Student: A loop phenylalanine, beside a proline and a leucine, stands out at this site on the target, an SGNH hydrolase-type esterase domain-containing protein.

The target sequence is: MWKRFVAIGDSFTEGIGDEVEGIALKSWVDHFVQLCVDDLKYANFAKRGLVTKEIRSQQLEQALTFNPDLVSLIAGANDVLKGRWNHHAYKNDMEFMIDTLSKTDADIIIANLPDFTVRLPFSSEKKQVLKEQLLEANEVILSLSREYKLHHVDFWNHHLVNDNTLWSTDLIHPNSKGYVKVAELIFSSLPVHDSPK

The starting minibinder, 76 residues long, is: MRKKYIFGDLKVTVILMFFEVLGEDFIGIKIIERVNGEEKITQKAFKSDEDFEKFIDSSELPSEVKEDIYEELRKR

Backbone model:
């Protein structure tokens, strides 16, 4: 069983969004740790607004210093949503972080990106460009997950993405209910007798 | 803006926020309407004040709700 969990990433993992009445706003990380039966020590270094390069430069060393046996890395949405998408740079930064983490004994959780574009009021042409960038990111994520045998979580194809009750008013972030569902999905995707099916 | 209204059996929650994507400003609105145990959620985003105002004007929201929405837009 895991004993030391660290999360790195951006606002999705920091856990910003709307609070749904009766459900406190917490990161999926907080909920995930509560689903674990044993006493799991953890830190969440994720910070809103960061692109992948900034996650690498600001969070990777902190994550290593925590000495984790489980790490989550979810990144890339801001690279697209801030107009800073560069396929080679993204691949290089993700590969560097995953390669560095894989040299420890930690298991690694990685997730692809959902299609944010379906609800945003952009032109069809702009939506197509953004969608292609998301697909490029998701190909990098899938390729690295296979190469390094990572625990890959698939948001792109998951029905949670289409449940409007789970998303914040900005159409990008989960709300407090959504973070509970995200944590359950991530937890159930991990191998072990602790995952309810 | 986040505000809850009660009109007899109708409960309305409105969330209005202003946000930015790719350097463009958006008006986001979420409307939750509850009546007789049924819930309807409307969630939309708009790039122009004109399109947003047309949406609000054409809605069946009570006038008090619309007035509060327009005041919040003006205070932006």
């Amino acid at each position: 069983m895991w004993k030391r969990f660290v999360a790195i990433g951006d606002s999705f993992t920091e856990g910003i969004g709307d609070e749904v009445e009766g459900i406190a706003l917490k990161s999926w990380v907080d909920h995930f740790v509560q689903l674990c039966v044993d006493d799991l020590k953890y830190a969440n270094f994720a910070k809103r607004g960061l692109v992948t390069k900034e996650i690498r430069s600001q969070q990777l060393e902190q994550a290593l210093t925590f000495n984790p046996d489980l790490v989550s890395l979810i990144a890339g949405a801001n690279d697209v949503l801030k107009g800073r998408w560069n396929h080679h740079a993204y691949k290089n930064d993700m590969e560097f972080m995953i390669d560095t983490l894989s040299k420890t004994d930690a298991d690694i959780i990685i997730a692809n990106l959902p299609d944010f574009t379906v609800r945003l009021p952009f032109s069809s042409e702009k939506k197509q460009v953004l969608k292609e960038q998301l697909l490029e990111a998701n190909e990098v994520i899938l390729s690295l997950s296979r190469e390094y045998k990572l625990h890959h979580v698939d948001f792109w194809n998951h029905h949670l993405v289409n449940d409007n009750t789970l998303w914040s008013t900005d159409l990008i972030h989960p709300n407090s209910k959504g973070y509970v569902k995200v944590a359950e999905l991530i937890f159930s995707s991990l191998p072990v007798h602790d995952s309810p099916k | 803006m986040r505000k809850k209204y009660i009109f007899g059996d109708l409960k309305v929650t409105v969330i209005l926020m202003f946000f930015e994507v790719l350097g463009e400003d958006f008006i986001g609105i979420k409307i939750i309407e509850r009546v007789n145990g049924e819930e309807k959620i409307t969630q939309k985003a708009f790039k122009s004040d004109e399109d947003f105002e047309k949406f609000i004007d054409s809605s069946e929201l009570p006038s008090e709700v619309k007035e509060d929405i327009y005041e919040e837009l003006r205070k932006r």

Tutor: Every effect on binding here is estimated from computed structures, and none has been tested experimentally. Each variant mutates the binder and is compared with the current lead. At first that is the starting design, which has no reliably predicted place on the target.

Student: Should I prioritize tyrosine in place of Phe46?

Tutor: There's no particular reason to; predicted binding is about the same. The mutation adds a hydroxyl on strand 4, but the tyrosine makes no lasting contact with the target. Phe46 stays.

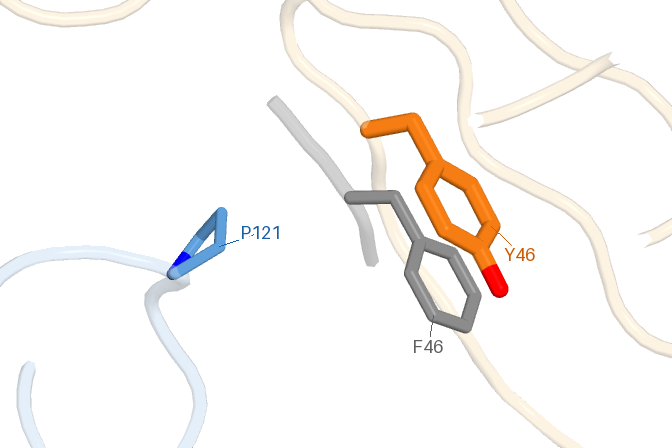
Tyrosine in place of Phe46 near target Pro121, with the old side chain gray, the new one orange and the target blue. In every panel, a dashed line is a polar contact in that particular model; some don't hold up in repeat predictions, and the text doesn't count them.

Student: If a variant with alanine in place of Leu22 were built, would it beat the current lead?

Tutor: Most likely, yes; it is predicted to bind better and becomes the current lead. The binder now has a defined position. Ala22, in a loop, forms a backbone-to-backbone hydrogen bond with target Leu81 and another from its backbone to target Lys126, while resting against target Phe122 and Leu130. A small side chain may let the main chain come close enough for those bonds.

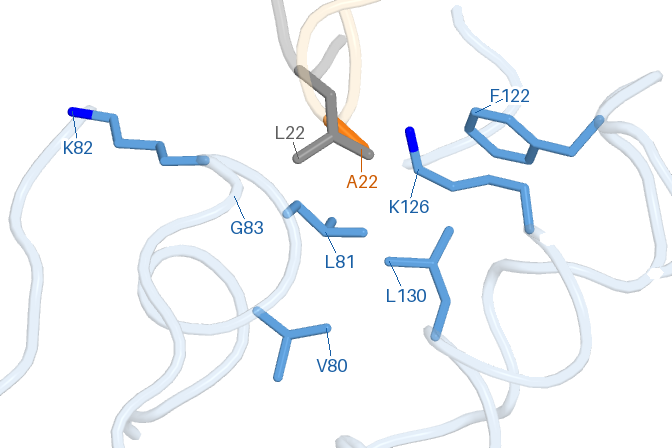
Alanine in place of Leu22, with target Leu81, Phe122, Lys126 and Leu130.

Student: I'm tempted to drop the variant with serine in place of Ile15 and histidine in place of Gly28. Would I miss a better binder?

Tutor: No, drop it; predicted binding declines sharply, and no convincing complex emerges. In the current lead, Ile15 lies against target Thr169, which Gly28 just grazes. Serine may remove useful nonpolar surface, or histidine may crowd the threonine, but their effects can't be separated.

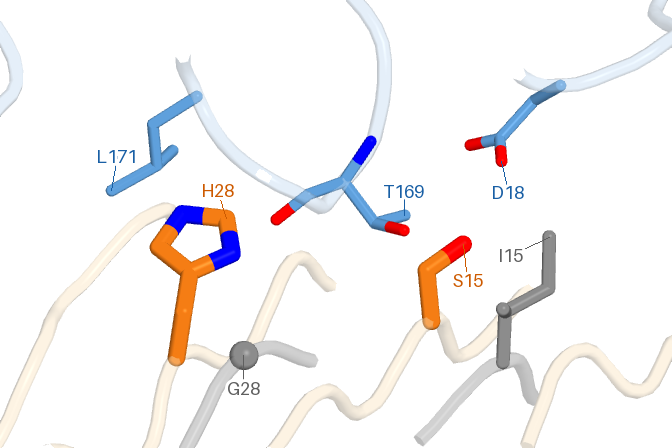
Serine in place of Ile15 and histidine in place of Gly28, with target Asp18, Thr169 and Leu171.

Student: Is binding expected to weaken with histidine in place of Phe19 and tryptophan in place of Ala45?

Tutor: Yes, predicted binding is far weaker, and the binder's placement becomes uncertain. Phe19 normally meets target Leu120 and Asp170, and Ala45 meets target Pro121. A more polar ring at 19 or a much bulkier residue at 45 could each spoil that fit.

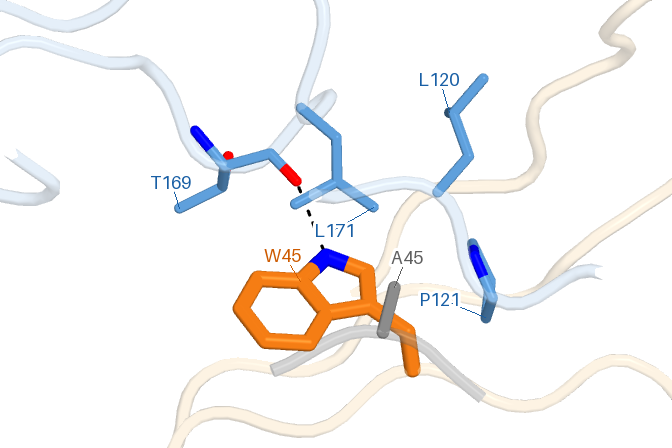
Tryptophan in place of Ala45, with target Leu120, Pro121, Thr169 and Leu171.

Student: How would you characterise the impact of asparagine in place of Gln43 on the bound state?

Tutor: The modelled bound state is greatly stabilised, and this becomes the current lead. From strand 4, either amide hydrogen-bonds to the backbone of target Trp167 and Ser168 and leans on target Leu171. The gain appears elsewhere: binder Lys30 acquires a salt bridge with target Asp18 and a hydrogen bond to the backbone of target Trp167. Asparagine is one methylene shorter, so it may draw the binder's strands closer to the target while keeping the same bonds.

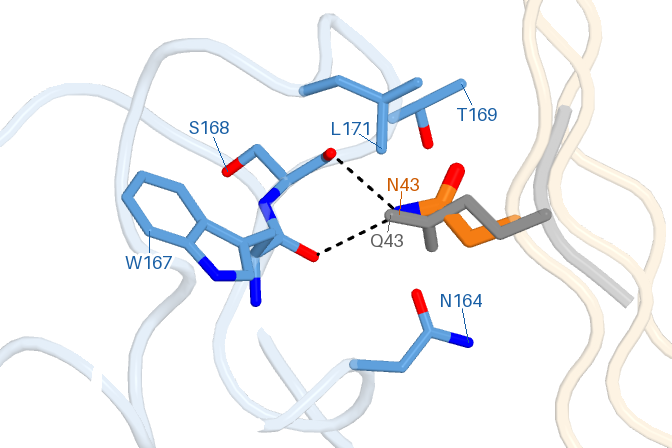
Asparagine in place of Gln43, with target Trp167, Ser168 and Leu171.

Student: Does asparagine in place of Phe19, with leucine in place of Lys44, deserve priority?

Tutor: No; predicted binding falls steeply, leaving no dependable docking arrangement. Lys44 only brushes target Leu171, so I suspect the loss of the Phe19 ring against target Leu120 and Asp170, although neither mutation appears alone.

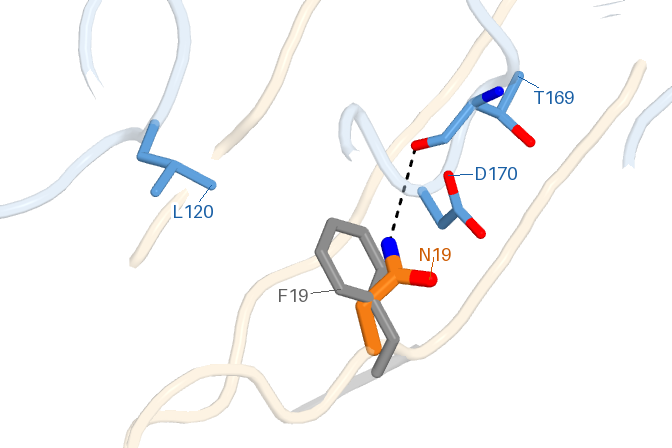
Asparagine in place of Phe19, with target Leu120, Thr169 and Asp170.

Student: Would tyrosine in place of Val21 beat the current lead?

Tutor: Probably not; it is predicted to fall far short, with no settled binding position. Val21, on strand 2, nestles among target Leu81, Leu120, Phe122 and Ile172. That hydrophobic cluster seems to fit a small branched side chain and probably lacks room for a phenol ring.

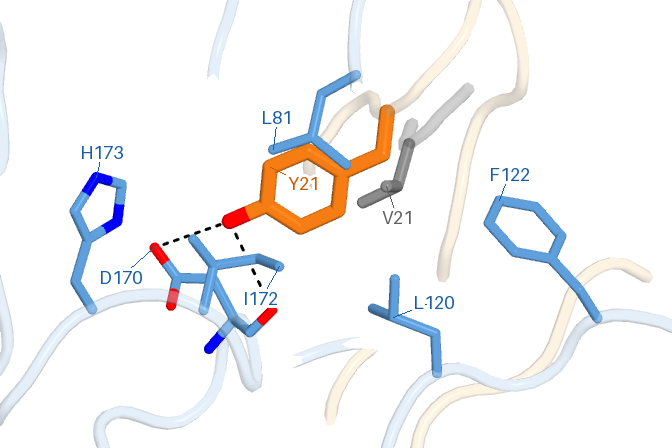
Tyrosine in place of Val21, with target Leu81, Leu120, Phe122 and Ile172.

Student: If I drop proline in place of Arg34, am I missing a better binder?

Tutor: No, it is expected to bind about the same, so Arg34 stays. Its salt bridge with target Glu21 disappears, and proline makes no steady contact. Binder Asn43 also loses its bond to target Trp167. However, binder Lys4 now pairs with that glutamate, which may compensate.

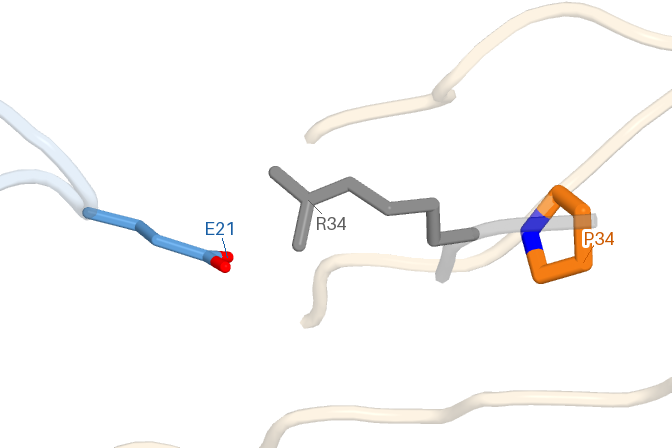
Proline in place of Arg34, with target Glu21.

Student: Is a variant with tyrosine in place of Phe26 and methionine in place of Asn43 predicted to bind less well?

Tutor: Yes, its modelled binding is much weaker, and the binder can't be placed with confidence. Phe26 sits against target Leu120, Pro121 and Phe122, where burying a hydroxyl could be costly. Methionine cannot reproduce the side-chain hydrogen bonds from Asn43 to the target's backbone. Either mutation could be responsible.

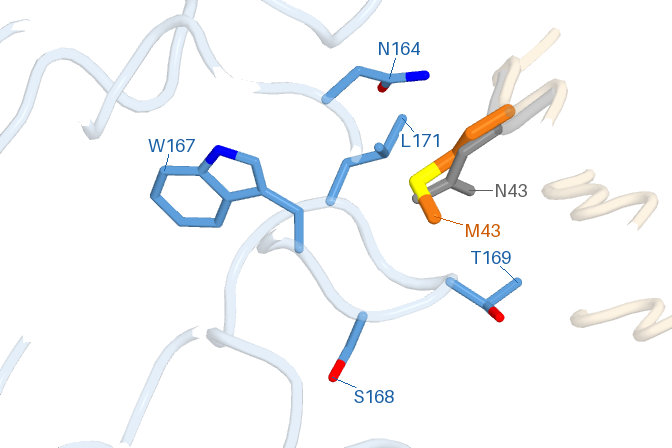
Methionine in place of Asn43, overlaid on the earlier design's pose, with target Trp167, Ser168 and Leu171.

Student: What does tryptophan in place of Asn43 do to the bound state?

Tutor: It strongly destabilises it in the prediction. The indole spreads over target Arg119, Asn164, Trp167, Ser168, Thr169 and Leu171, but the hydrogen bonds to the backbone vanish. Binder Phe19, Val21 and Lys47 also lose touch with target Leu120, Leu81 and Pro121, respectively. Despite some new contacts elsewhere, the bulky ring appears to shift the binder off its hydrophobic footing.

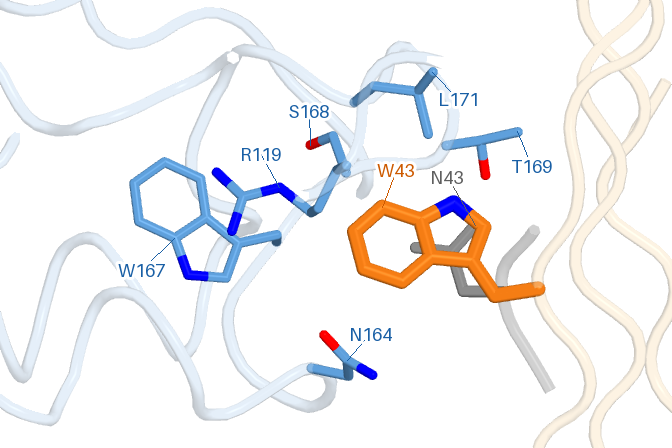
Tryptophan in place of Asn43, with target Arg119, Asn164, Trp167, Ser168, Thr169 and Leu171.

Student: Should I prioritize glutamine in place of Met17 with tryptophan in place of Ala22?

Tutor: No, deprioritize it; computed binding drops a long way. Met17 touches target Thr169 and Asp170, while glutamine keeps only the threonine. Trp22 retains the backbone bond to target Leu81 and adds contacts with target Val80, Gly83 and Val129, but loses target Leu130 and the hydrogen bond to target Lys126. Binder Lys30 also parts from target Asp18 and Thr169. The pair may tilt the binder, though neither can be blamed alone.

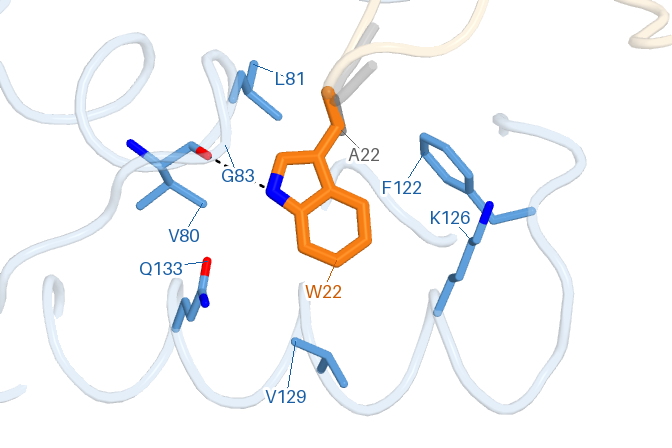
Tryptophan in place of Ala22, with target Val80, Leu81, Gly83, Phe122, Lys126 and Val129.

Student: Assuming it were built, would a variant with lysine in place of Glu24 come out ahead?

Tutor: Probably not; it is predicted to trail badly, without a clear bound arrangement. Glu24 lies against target Phe122 and forms a salt bridge with target Lys126. Reversing the charge probably turns that attraction into repulsion.

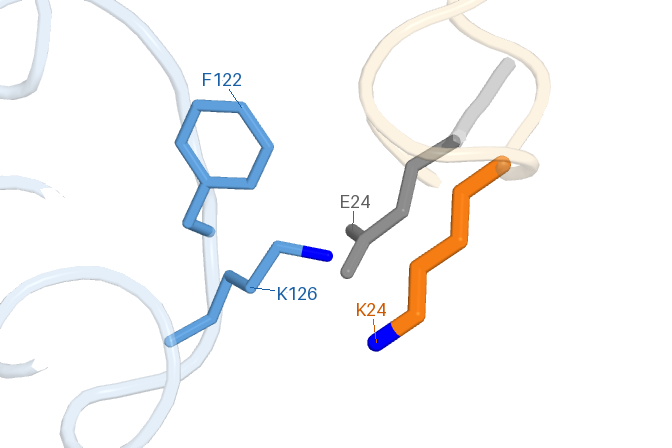
Lysine in place of Glu24, overlaid on the earlier design's pose, with target Phe122 and Lys126.

Student: I'm tempted to skip valine in place of Met17 with threonine in place of Lys30. Would I lose a better binder?

Tutor: Yes, keep it; it is predicted to bind better and becomes the current lead. Val17 keeps the contact with target Thr169 but not Asp170. Thr30 gives up lysine's bonds to target Asp18 and Trp167 and hydrogen-bonds to target Thr169. Binder Ile15 now reaches target Asp18, although binder Glu39 comes near the like-charged target Glu21. Both new residues are beta-branched, which generally suits strands and may help here, but the credit belongs to the pair.

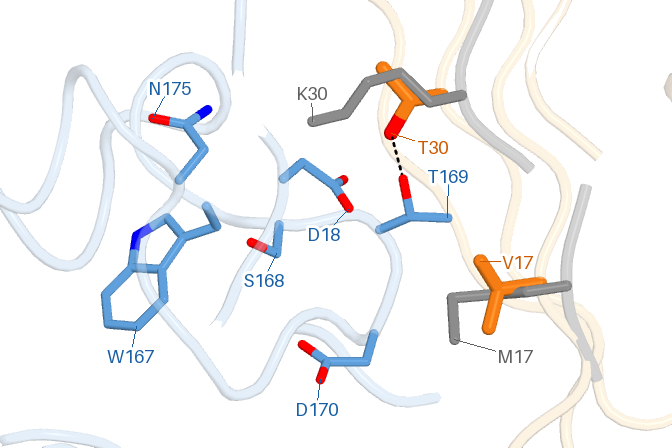
Valine in place of Met17 and threonine in place of Lys30, with target Asp18, Trp167, Thr169 and Asp170.

Student: Is binding expected to suffer with leucine in place of Lys47?

Tutor: No, predicted binding is comparable, and Lys47 stays. This loop position moves from target Pro121 to Ser123. Binder Glu24 trades its salt bridge for hydrogen bonds to that serine, while binder Val21 and Ala22 lose some hydrophobic contact. The gains and losses seem to cancel.

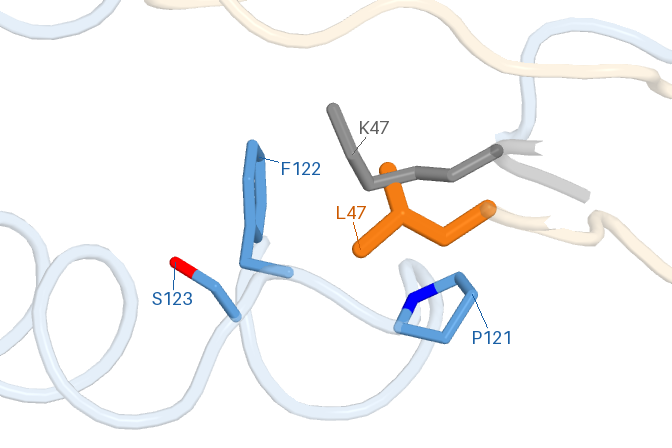
Leucine in place of Lys47, with target Pro121, Phe122 and Ser123.

Student: How does threonine in place of Arg34 affect the bound state?

Tutor: Its predicted stability is essentially unaltered. In the current lead, Arg34 no longer holds a persistent target contact, and threonine makes none either. The mutation isn't kept.

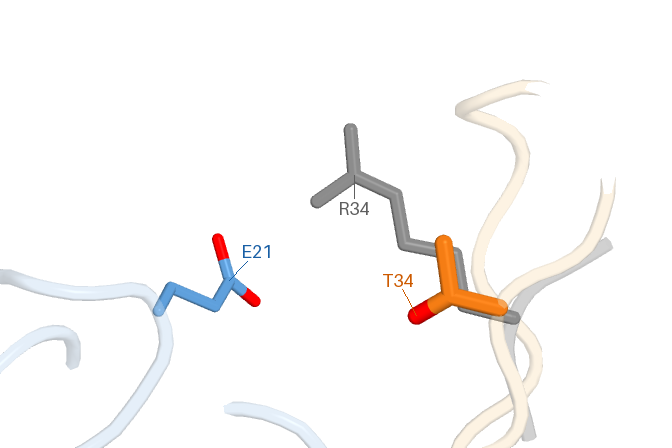
Threonine in place of Arg34, with target Glu21.

Student: On this current lead, should I prioritize tyrosine in place of Val21?

Tutor: No; predicted binding again falls sharply, and the binder has no reliable position. Val21 still sits among target Leu81, Leu120, Phe122 and Ile172, so the mutations at binder positions 17 and 30 apparently create no extra room there.

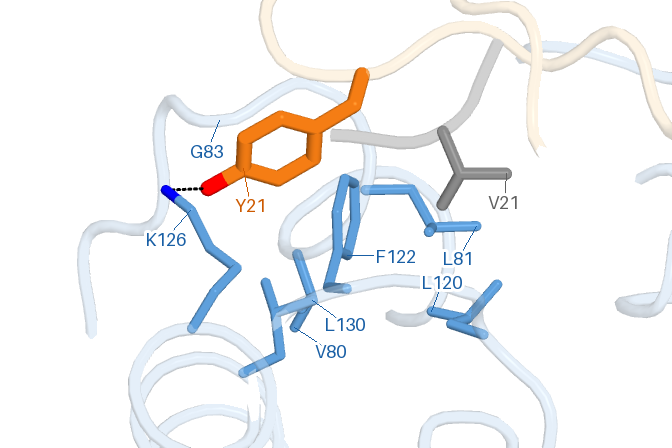
Tyrosine in place of Val21, with target Leu81, Leu120, Phe122 and Leu130.

Student: Would a variant with isoleucine in place of Thr13 outdo the current lead?

Tutor: Probably not; they are predicted to be even. Neither side chain engages the target consistently from this part of strand 2, so the added hydrophobic surface seems to go unused. Thr13 stays.

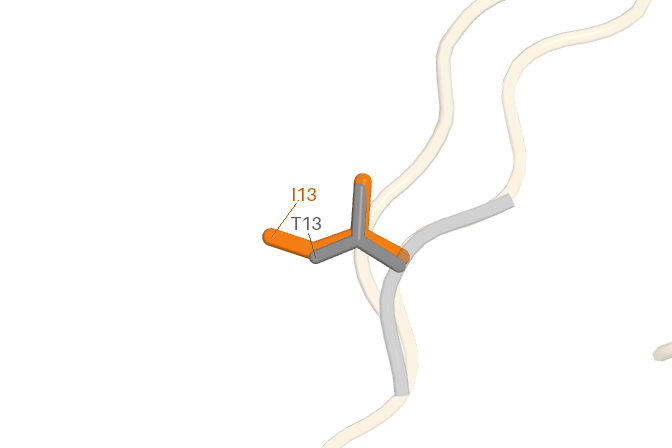
Isoleucine in place of Thr13, with no target residue close enough to be drawn.

Student: Which design is best overall?

Tutor: The one carrying Val17, Ala22, Thr30 and Asn43. It has a confidently modelled interface and is predicted to bind far better than the start.

Its sequence is: MRKKYIFGDLKVTVILVFFEVAGEDFIGITIIERVNGEEKITNKAFKSDEDFEKFIDSSELPSEVKEDIYEELRKR

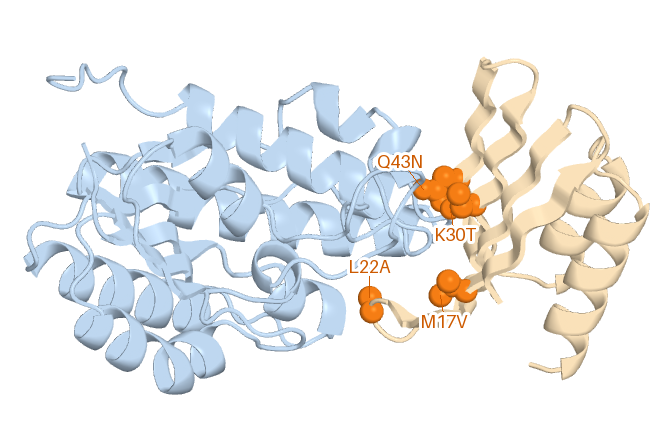
The whole final complex, with the target pale blue, the binder pale orange and the side chains that differ from the start as orange spheres.

Student: So what does this target want from a binder?

Tutor: The predictions favor a close hydrophobic fit around target Phe122. The binder supplies a compact Val21, a small Ala22 whose backbone bonds to target Leu81, and nonpolar rings at Phe19 and Phe26, though those two are only mutated alongside other positions. An acidic binder residue at 24 complements target Lys126.

Along the target loop from Trp167 to Leu171, they favor a short amide at binder position 43 to bond with the backbone, and the binder's beta-branched Ile15, Val17 and Thr30 around target Thr169. The mutations at binder positions 13, 34, 46 and 47 make little predicted difference. The predictions argue against tyrosine at 21, tryptophan at 43 and a positive charge at 24, and against adding bulk merely to touch more of the target.